Engineer: The target is a STAS/SEC14 domain-containing protein from Betaproteobacteria; the sequence may be one domain of it.

Target sequence: MSYTMLWEPKGVYKHFAGFLSFQEYARSQEEVLGDSRVDDIRYVINDLLDIEGYAVAPEQAEYAAAFNRASALSNPRIRIAYVTNDKRLALLVKVVGALSAYELRVFPSLAEARSWACEGSSA

Starting antibody, heavy and light variable domains, each numbered sequentially along its own chain: VH: QVQLQQPGAELVKPGASVKLSCKASGYTSTRDSAHWVKQRPGRGLEWIGRIIPRSGSTAYNEKFKSKATLQVDKPSSTAYMQLSSLTSEDSAVYYCARLIIIDGKPFFYWGQGTTLTVSS VL: QAVVTQESALTTSPGETVTLTCRSSTGDVENLLFANWVQEKPDHLFTGLIGGTSNRVPGVPARFSGSLIGDKAALTITGGQTEDEAIYFCALPFNTVQVFGGGTKLTVL

The predicted pose of the binder on its target:
């Protein structure tokens, strides 16, 4: 497994490390959707600061976006943050966001990502 | 300029443990990881595992899970590998290889290796 | 258990172009997007050449290049030189682990 998952009261924190494949990323999405707590969350944070490399291509953006659109049918109010300084990965996230029902944003630090993702969720 | 310092040699007795070090300098990237590789003559290279200083996250080759323990000391930029219950099969050269992300690209830099001799 | 396969030995001549290959036993092409190439010279001198399949490590001569060719990662030496005689290893990622190939001994005659 290239990731660990921490369920928080109003969100999910995912930590990815090492090599990130699209299969591993998709598995992490399926794990969130398959958990009974998914209807209670308002954010997902993807911490990518510790990845060493990735094999995620633009053609897979349509699959990731379709997954997000399907997920939004049951919980439409999730903010999805990605923490990375990788410019190519940031561009890929923007492509997925343009095709998705959720708001996706990229941040250079975990602190900035948490500030945005948790906005209005700290009650 | 990236520099990785490893002790040149270690001599230990069977059954003991040893802690090998790898001190990194010459870069300021916050995106690095420390990898460890075993080399024996005629046996090629065996990846042992890696540790990521930022999070302490580790991954191991299954073959080495009971043999090696990876640690890092962030203030000194030093990665450690402890090898336990040493046997003659552990005699090898052990390399530290640091993966450093520069301008979004991953590059491995290699230490000179530590020659470990396990001898009674 | 994943195996990474490389040619065991190749021979070339000064000035010639030679291509070394690296492939996964699983046939997956995604891990080929993160191939790493390293050169071993005498006295256990290891030098990283290529990271992320195609990115030349700073300071490595321009004659070294990395690419994908079909189901293989490739290291190409364009205009090989006598000092390029070495053993070349590739490593491919499989989830959280790295697997080295057996190495290619390149002889330059």

Structures and binding effects alike are computed, read from predicted complexes and the scores of their interfaces, not measured. The first variant pairs heavy Ser55Ile, in CDR-H2, with light Phe34Tyr, in CDR-L1. How does it fare against the starting design?

Analyst: The pair is expected to hurt badly, so the starting design remains the current lead. There, heavy Ser55 hydrogen-bonds to target Asp50, and light Phe34 packs against target Phe19 and Gly53. The variant gives no pose reliable enough to read new contacts from. Isoleucine cannot replace serine's hydrogen bond, which may contribute, but the two substitutions came together and neither can be blamed alone.

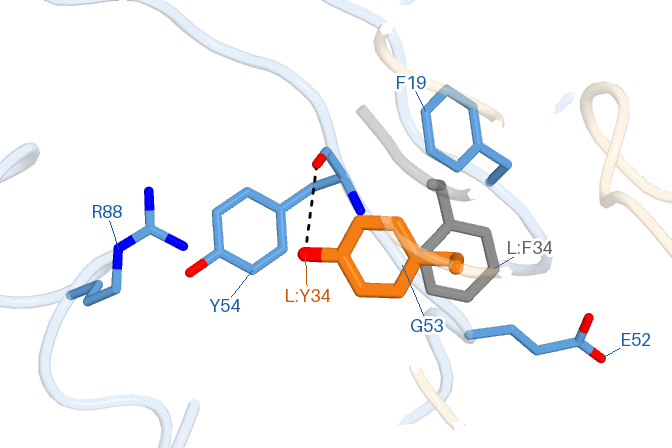
Light Phe34Tyr near target Phe19, Glu52, Gly53, Tyr54 and Arg88, with the old side chain gray, the new one orange and the target's residues blue. Here and below, any dashes link polar atoms that lie close in one sampled model; the description keeps to bonds found in a majority of the models.

Engineer: Next is a single substitution in CDR-H1, heavy Ser33Thr. It keeps the hydroxyl and adds a methyl group. What happens?

Analyst: A large loss is expected, and the current lead stays as it is. Heavy Ser33 hydrogen-bonds to target Glu52, an acidic residue that heavy His35 also hydrogen-bonds. With threonine, the model no longer settles on a trustworthy arrangement, so the fate of that bond is unknown. Since the polar group is retained, the extra bulk is a plausible cause, though only an inference.

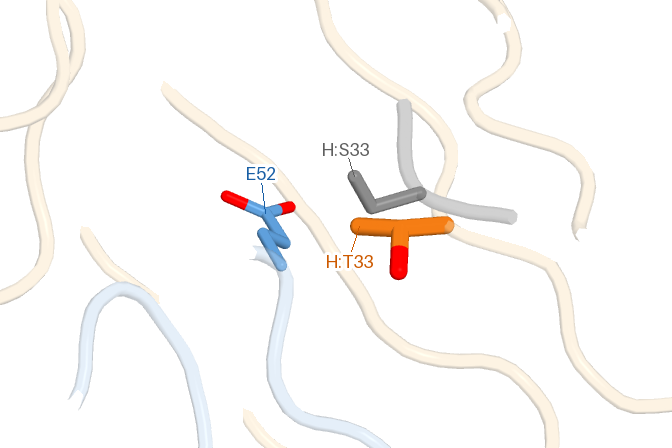
Heavy Ser33Thr beside target Glu52.

Engineer: Back to CDR-L1, with light Phe34Gln alone. An aromatic ring gives way to a flexible, polar amide. Does the light chain tolerate that?

Analyst: This one is expected to help, and it becomes the current lead. Phe34 packs on target Phe19 and Gly53; Gln34 still packs on both, and its side chain adds a hydrogen bond to the backbone of target Tyr54. A likely reason is that glutamine keeps enough reach for the packing while offering the polar group that phenylalanine lacks.

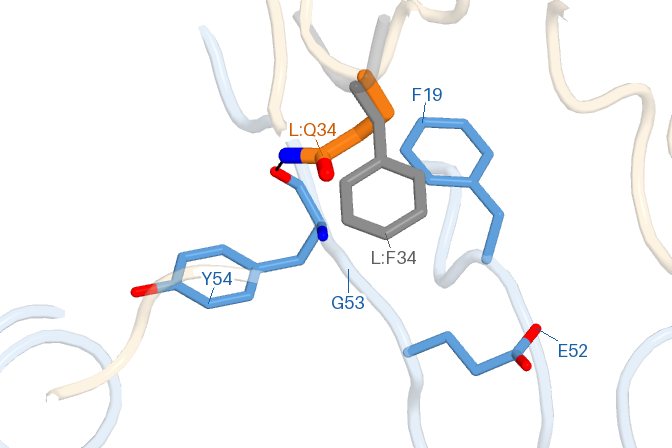
Light Phe34Gln with target Phe19, Glu52, Gly53 and Tyr54.

Engineer: On that lead, heavy Gly104Pro changes the tip region of CDR-H3, swapping the smallest residue for a rigid one. What is the effect?

Analyst: Essentially none is predicted, so the variant is not carried forward. Gly104 only grazes target Asp86, and Pro104 does little more, touching Asp86 and Arg88 lightly. Elsewhere, light Asn95 gains a backbone-to-backbone hydrogen bond with target Phe19, while heavy Ile52 loses its packing on target Ala17. Proline brings no charge or hydrogen-bonding side chain to this polar edge, which fits the flat result.

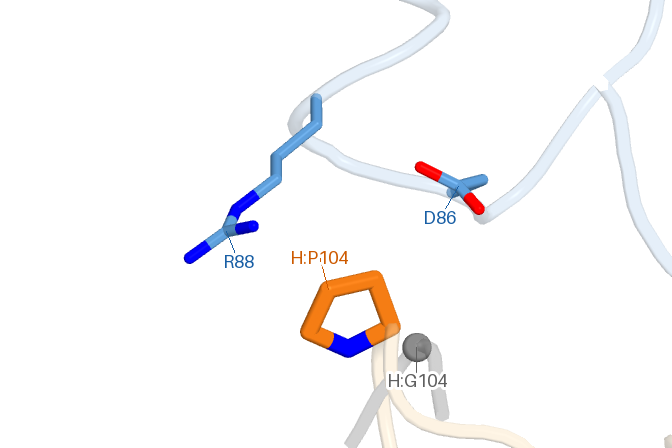
Heavy Gly104Pro near target Asp86 and Arg88.

Engineer: Now two light-chain substitutions together: Leu33Gln in CDR-L1 and Gln98Arg in CDR-L3. One removes a greasy side chain; the other adds a positive charge. What do the predictions say?

Analyst: Together they are expected to help, and both enter the current lead. Position 33 packs on target Ala55 before and after. Position 98 changes more: Gln98 has no steady target contact, whereas Arg98 forms a salt bridge with target Glu52. Light Asn95 also gains its backbone bond to Phe19, and heavy Ile52 loses Ala17. Opposite charges make the Arg98 contact sensible, but this variant cannot divide the benefit between the two substitutions.

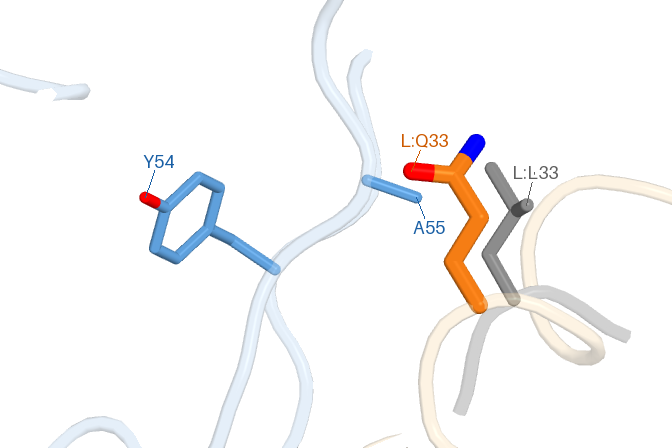
Light Leu33Gln near target Tyr54 and Ala55.

Engineer: Heavy Pro106Ile comes next, late in CDR-H3. Isoleucine is larger and more flexible than proline. Does the additional surface matter?

Analyst: It is expected to hurt, and Pro106 stays. The contacts alone would suggest otherwise: Pro106 makes only slight contact with target Glu52, while Ile106 packs on it, and heavy Ser33 begins packing there too. Nothing in the contact list explains the loss. One possibility is that greasy bulk against a charged residue is a poor trade, but that remains a guess.

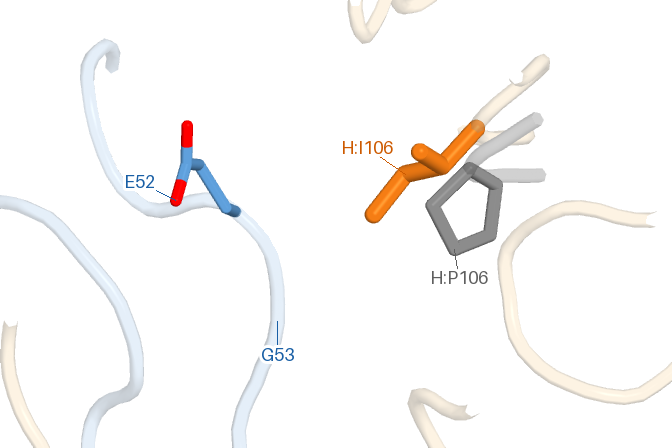
Heavy Pro106Ile beside target Glu52 and Gly53.

Engineer: In CDR-H1, heavy Arg31Val replaces a long, charged side chain with a short, nonpolar one. Is that charge needed?

Analyst: Apparently not: the variant is predicted to be about level with the current lead, which keeps Arg31. In the starting design, Arg31 hydrogen-bonds to the backbone of target Ile51, but in the current lead it merely brushes target Leu48, Leu49 and Ile51. Val31 touches Leu49 and Ile51 just as lightly. With so little contact to lose, a neutral result is unsurprising.

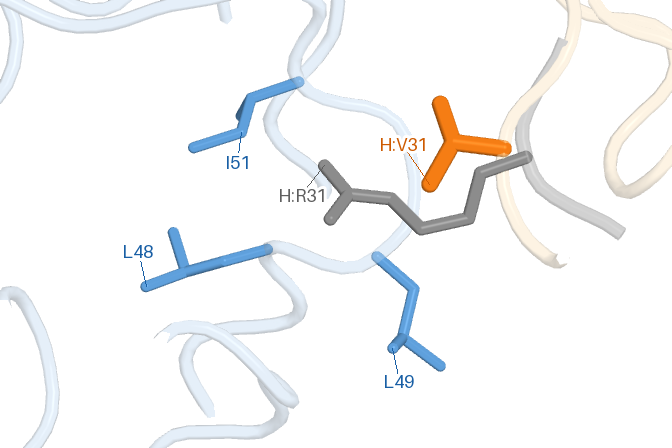
Heavy Arg31Val near target Leu48, Leu49 and Ile51.

Engineer: Light Pro93Ser is a small change in CDR-L3, at a residue that sits against target Phe19. How does serine do there?

Analyst: Serine is expected to hurt badly, so Pro93 is retained. Both residues are modelled as packing on Phe19, so the type of contact survives even though the predicted binding does not. The likeliest inference is that the smaller side chain covers less of the aromatic ring. The contacts themselves do not show why the penalty is so large.

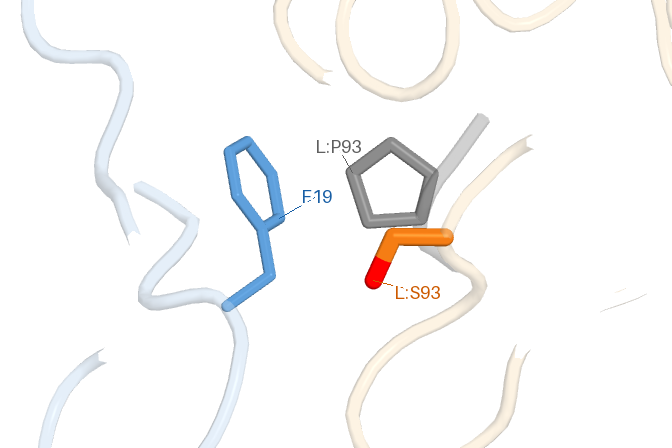
Light Pro93Ser against target Phe19.

Engineer: Light Glu30Trp puts a large aromatic in CDR-L1, where the current lead has an acid. Does the extra packing pay off?

Analyst: No, it is expected to hurt, and Glu30 remains. Glu30 packs on target Ala55 and hydrogen-bonds to target Gln60. Trp30 packs on Ser21 and Ala55 but loses the bond to Gln60. Several contacts appear elsewhere: heavy Ser33 on Glu52, heavy Ile52 on Ala17 and light Thr96 on Met1. Light Asn95, however, loses its backbone bond with Phe19. Tryptophan's bulk probably does not repay the lost polar contacts.

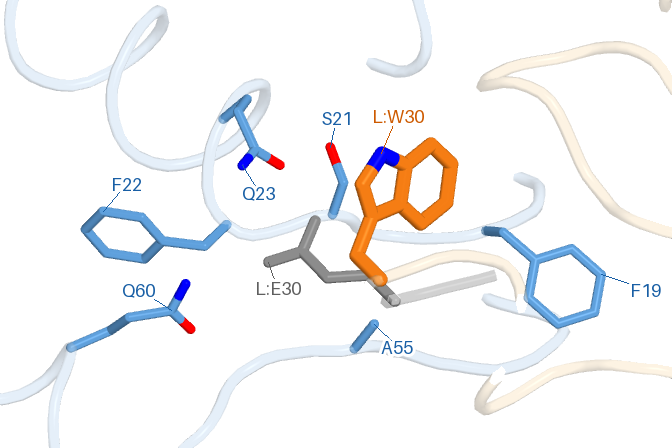
Light Glu30Trp with target Phe19, Ser21, Phe22, Gln23, Ala55 and Gln60.

Engineer: Heavy Gly104Asp revisits the CDR-H3 position where proline was tried. Target Asp86 is close by, so an acid looks risky. What is the outcome?

Analyst: Despite the neighbouring charge, it is expected to help, and Asp104 joins the current lead. Gly104 has no steady target contact in that lead. Asp104 packs on target Asp86 and its side chain hydrogen-bonds to the backbone of target Lys87. The two acids do sit near each other, which is normally unfavourable, so the new hydrogen bond presumably outweighs the repulsion.

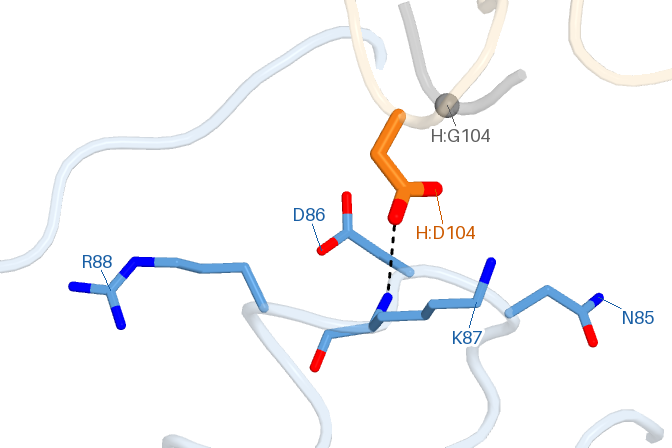
Heavy Gly104Asp near target Asn85, Asp86, Lys87 and Arg88.

Engineer: The next variant has two CDR-H2 substitutions, heavy Arg54Phe/Ser57Thr. Arginine's charge is replaced by an aromatic ring, and serine gains a methyl. What follows?

Analyst: A severe loss is expected, and the current lead is unchanged. Arg54 packs on target Leu49, while Phe54 packs on Asn85 and Asp86. Ser57 has only faint contact with His15 and Ala17; Thr57 packs on Leu49 and hydrogen-bonds to its backbone. These shifts accompany a different overall pose, so they are not simple local swaps. Losing a positive charge near an acidic stretch of the target may matter, but the pair does not isolate it.

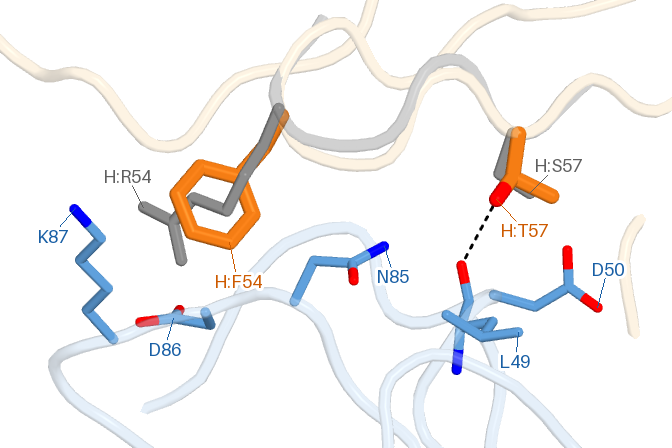
Heavy Arg54Phe/Ser57Thr near target Leu49, Asp50, Asn85, Asp86 and Lys87, with the old binder laid onto the new pose.

Engineer: Heavy Arg54Ser/Asp104Ile changes CDR-H2 and CDR-H3 at once. Arginine becomes a short polar residue, and the recently added aspartate becomes a greasy one. How does that compare?

Analyst: Far worse, by prediction, so Arg54 and Asp104 both stay. Ser54 gives up the packing on Leu49 but hydrogen-bonds to target Asp50. Ile104 packs on target Arg88, losing the Asp86 packing and the hydrogen bond to Lys87's backbone. Heavy Arg31 regains its bond to Ile51's backbone, evidently without rescuing the design. Isoleucine cannot make Asp104's side-chain hydrogen bond, a plausible part of the cost, but the share of each substitution is unresolved.

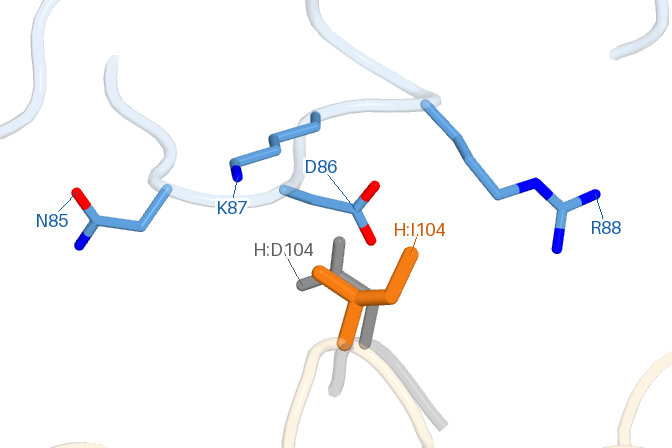
Heavy Asp104Ile near target Asn85, Asp86, Lys87 and Arg88.

Engineer: Light Thr96Ala trims a side chain in CDR-L3, near the start of the target chain. Is threonine doing anything important?

Analyst: Little, it seems: the variant is predicted to match the current lead, and Thr96 is kept. Thr96 packs on target Ser2, whereas Ala96 makes only marginal contact with Met1 and Ser2. The packing weakens without a visible penalty, which suggests that this contact contributes little.

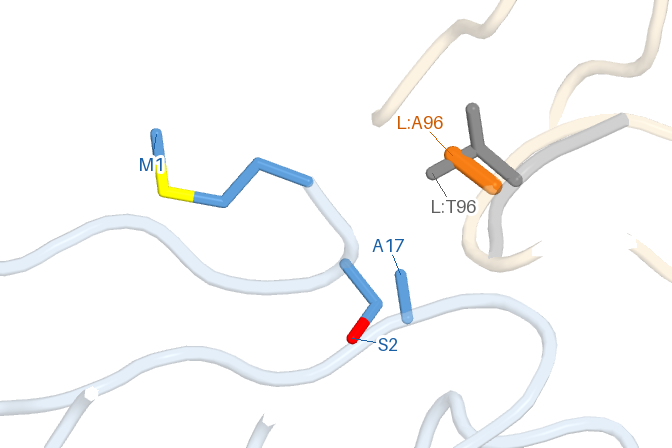
Light Thr96Ala near target Met1, Ser2 and Ala17.

Engineer: Heavy Ser55Asn/Light Pro93Ala returns to two positions already seen. Asparagine is larger but still polar; alanine is small and nonpolar. Do they fit?

Analyst: The combination is expected to hurt badly, and neither substitution is adopted. On paper the contacts persist: Asn55 hydrogen-bonds to target Asp50 as Ser55 does, and Ala93 packs on Phe19 as Pro93 does. Serine alone at light 93 also carries a large predicted penalty, so reduced coverage of Phe19 is a reasonable suspicion. Still, the effect of Asn55 is not separated here.

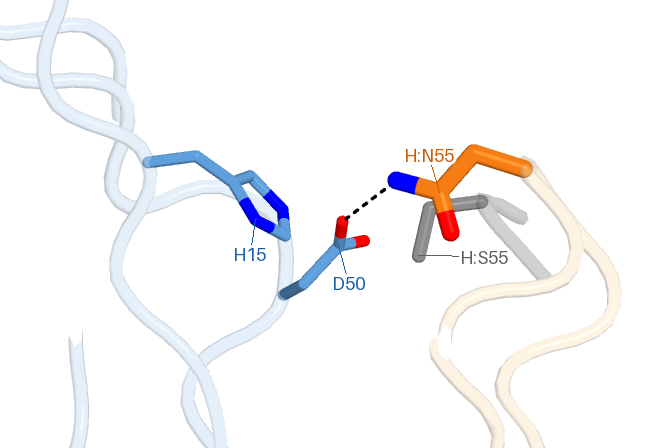
Heavy Ser55Asn near target His15 and Asp50.

Engineer: Light Arg98Asn removes the positive charge that forms the salt bridge with target Glu52. How much does that cost?

Analyst: Almost nothing, according to the predictions, and the current lead keeps Arg98. Asn98 has no steady target contact, but heavy Arg50 now forms a salt bridge with Glu52. That replacement may explain the level result. It also cautions against crediting the earlier gain from Leu33Gln/Gln98Arg to the Arg98 salt bridge.

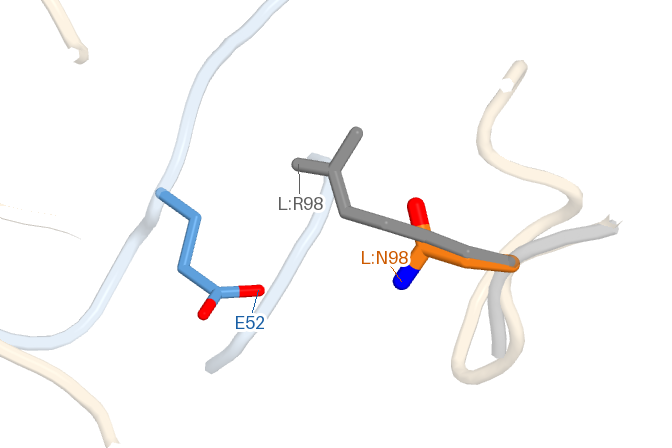
Light Arg98Asn beside target Glu52.

Engineer: Which design stands as the overall best, and how does it compare with the start?

Analyst: It is the one carrying light Phe34Gln, light Leu33Gln/Gln98Arg and heavy Gly104Asp. Its predicted binding is far better than the starting design's, with a confident modelled interface.

Final design: VH: QVQLQQPGAELVKPGASVKLSCKASGYTSTRDSAHWVKQRPGRGLEWIGRIIPRSGSTAYNEKFKSKATLQVDKPSSTAYMQLSSLTSEDSAVYYCARLIIIDDKPFFYWGQGTTLTVSS VL: QAVVTQESALTTSPGETVTLTCRSSTGDVENLQQANWVQEKPDHLFTGLIGGTSNRVPGVPARFSGSLIGDKAALTITGGQTEDEAIYFCALPFNTVRVFGGGTKLTVL

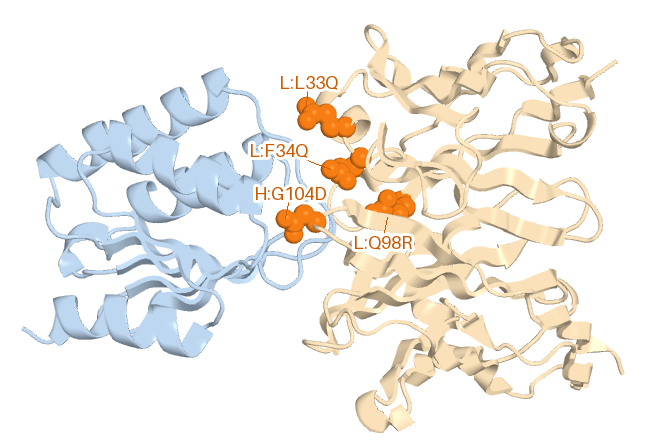
The whole final complex, with the target pale blue, the binder pale orange and the side chains that differ from the start shown as orange spheres.

Engineer: What, then, does this target want from a binder?

Analyst: The predictions favor a polar heavy chain around target Glu52 and Asp50. Small Ser33 suits the Glu52 contact, since even threonine is costly. Ser55 and Arg54 look worth keeping, although their replacements were tested only in pairs. Near Asp86 and Lys87, heavy position 104 favors aspartate, which can reach Lys87's backbone; proline is merely neutral, and isoleucine appears only in a losing pair. Pro106 is also best left alone.

On the light chain, proline at 93 is favored against Phe19, and smaller residues there are best avoided, with the alanine evidence confounded by its partner. Gln34 combines packing with a hydrogen bond to Tyr54's backbone, and Glu30 is preferred over tryptophan for its polar contact with Gln60. Gln33 comes with a gain shared with Arg98, whose charge seems dispensable once in place. Heavy 31 and light 96 tolerate the changes tried, so they offer room for other needs.

The broader lesson is to match polar groups with partners and keep snug positions small. Adding greasy or aromatic bulk for more contact is not favored: at heavy 106 and light 30, packing increases while predicted binding falls.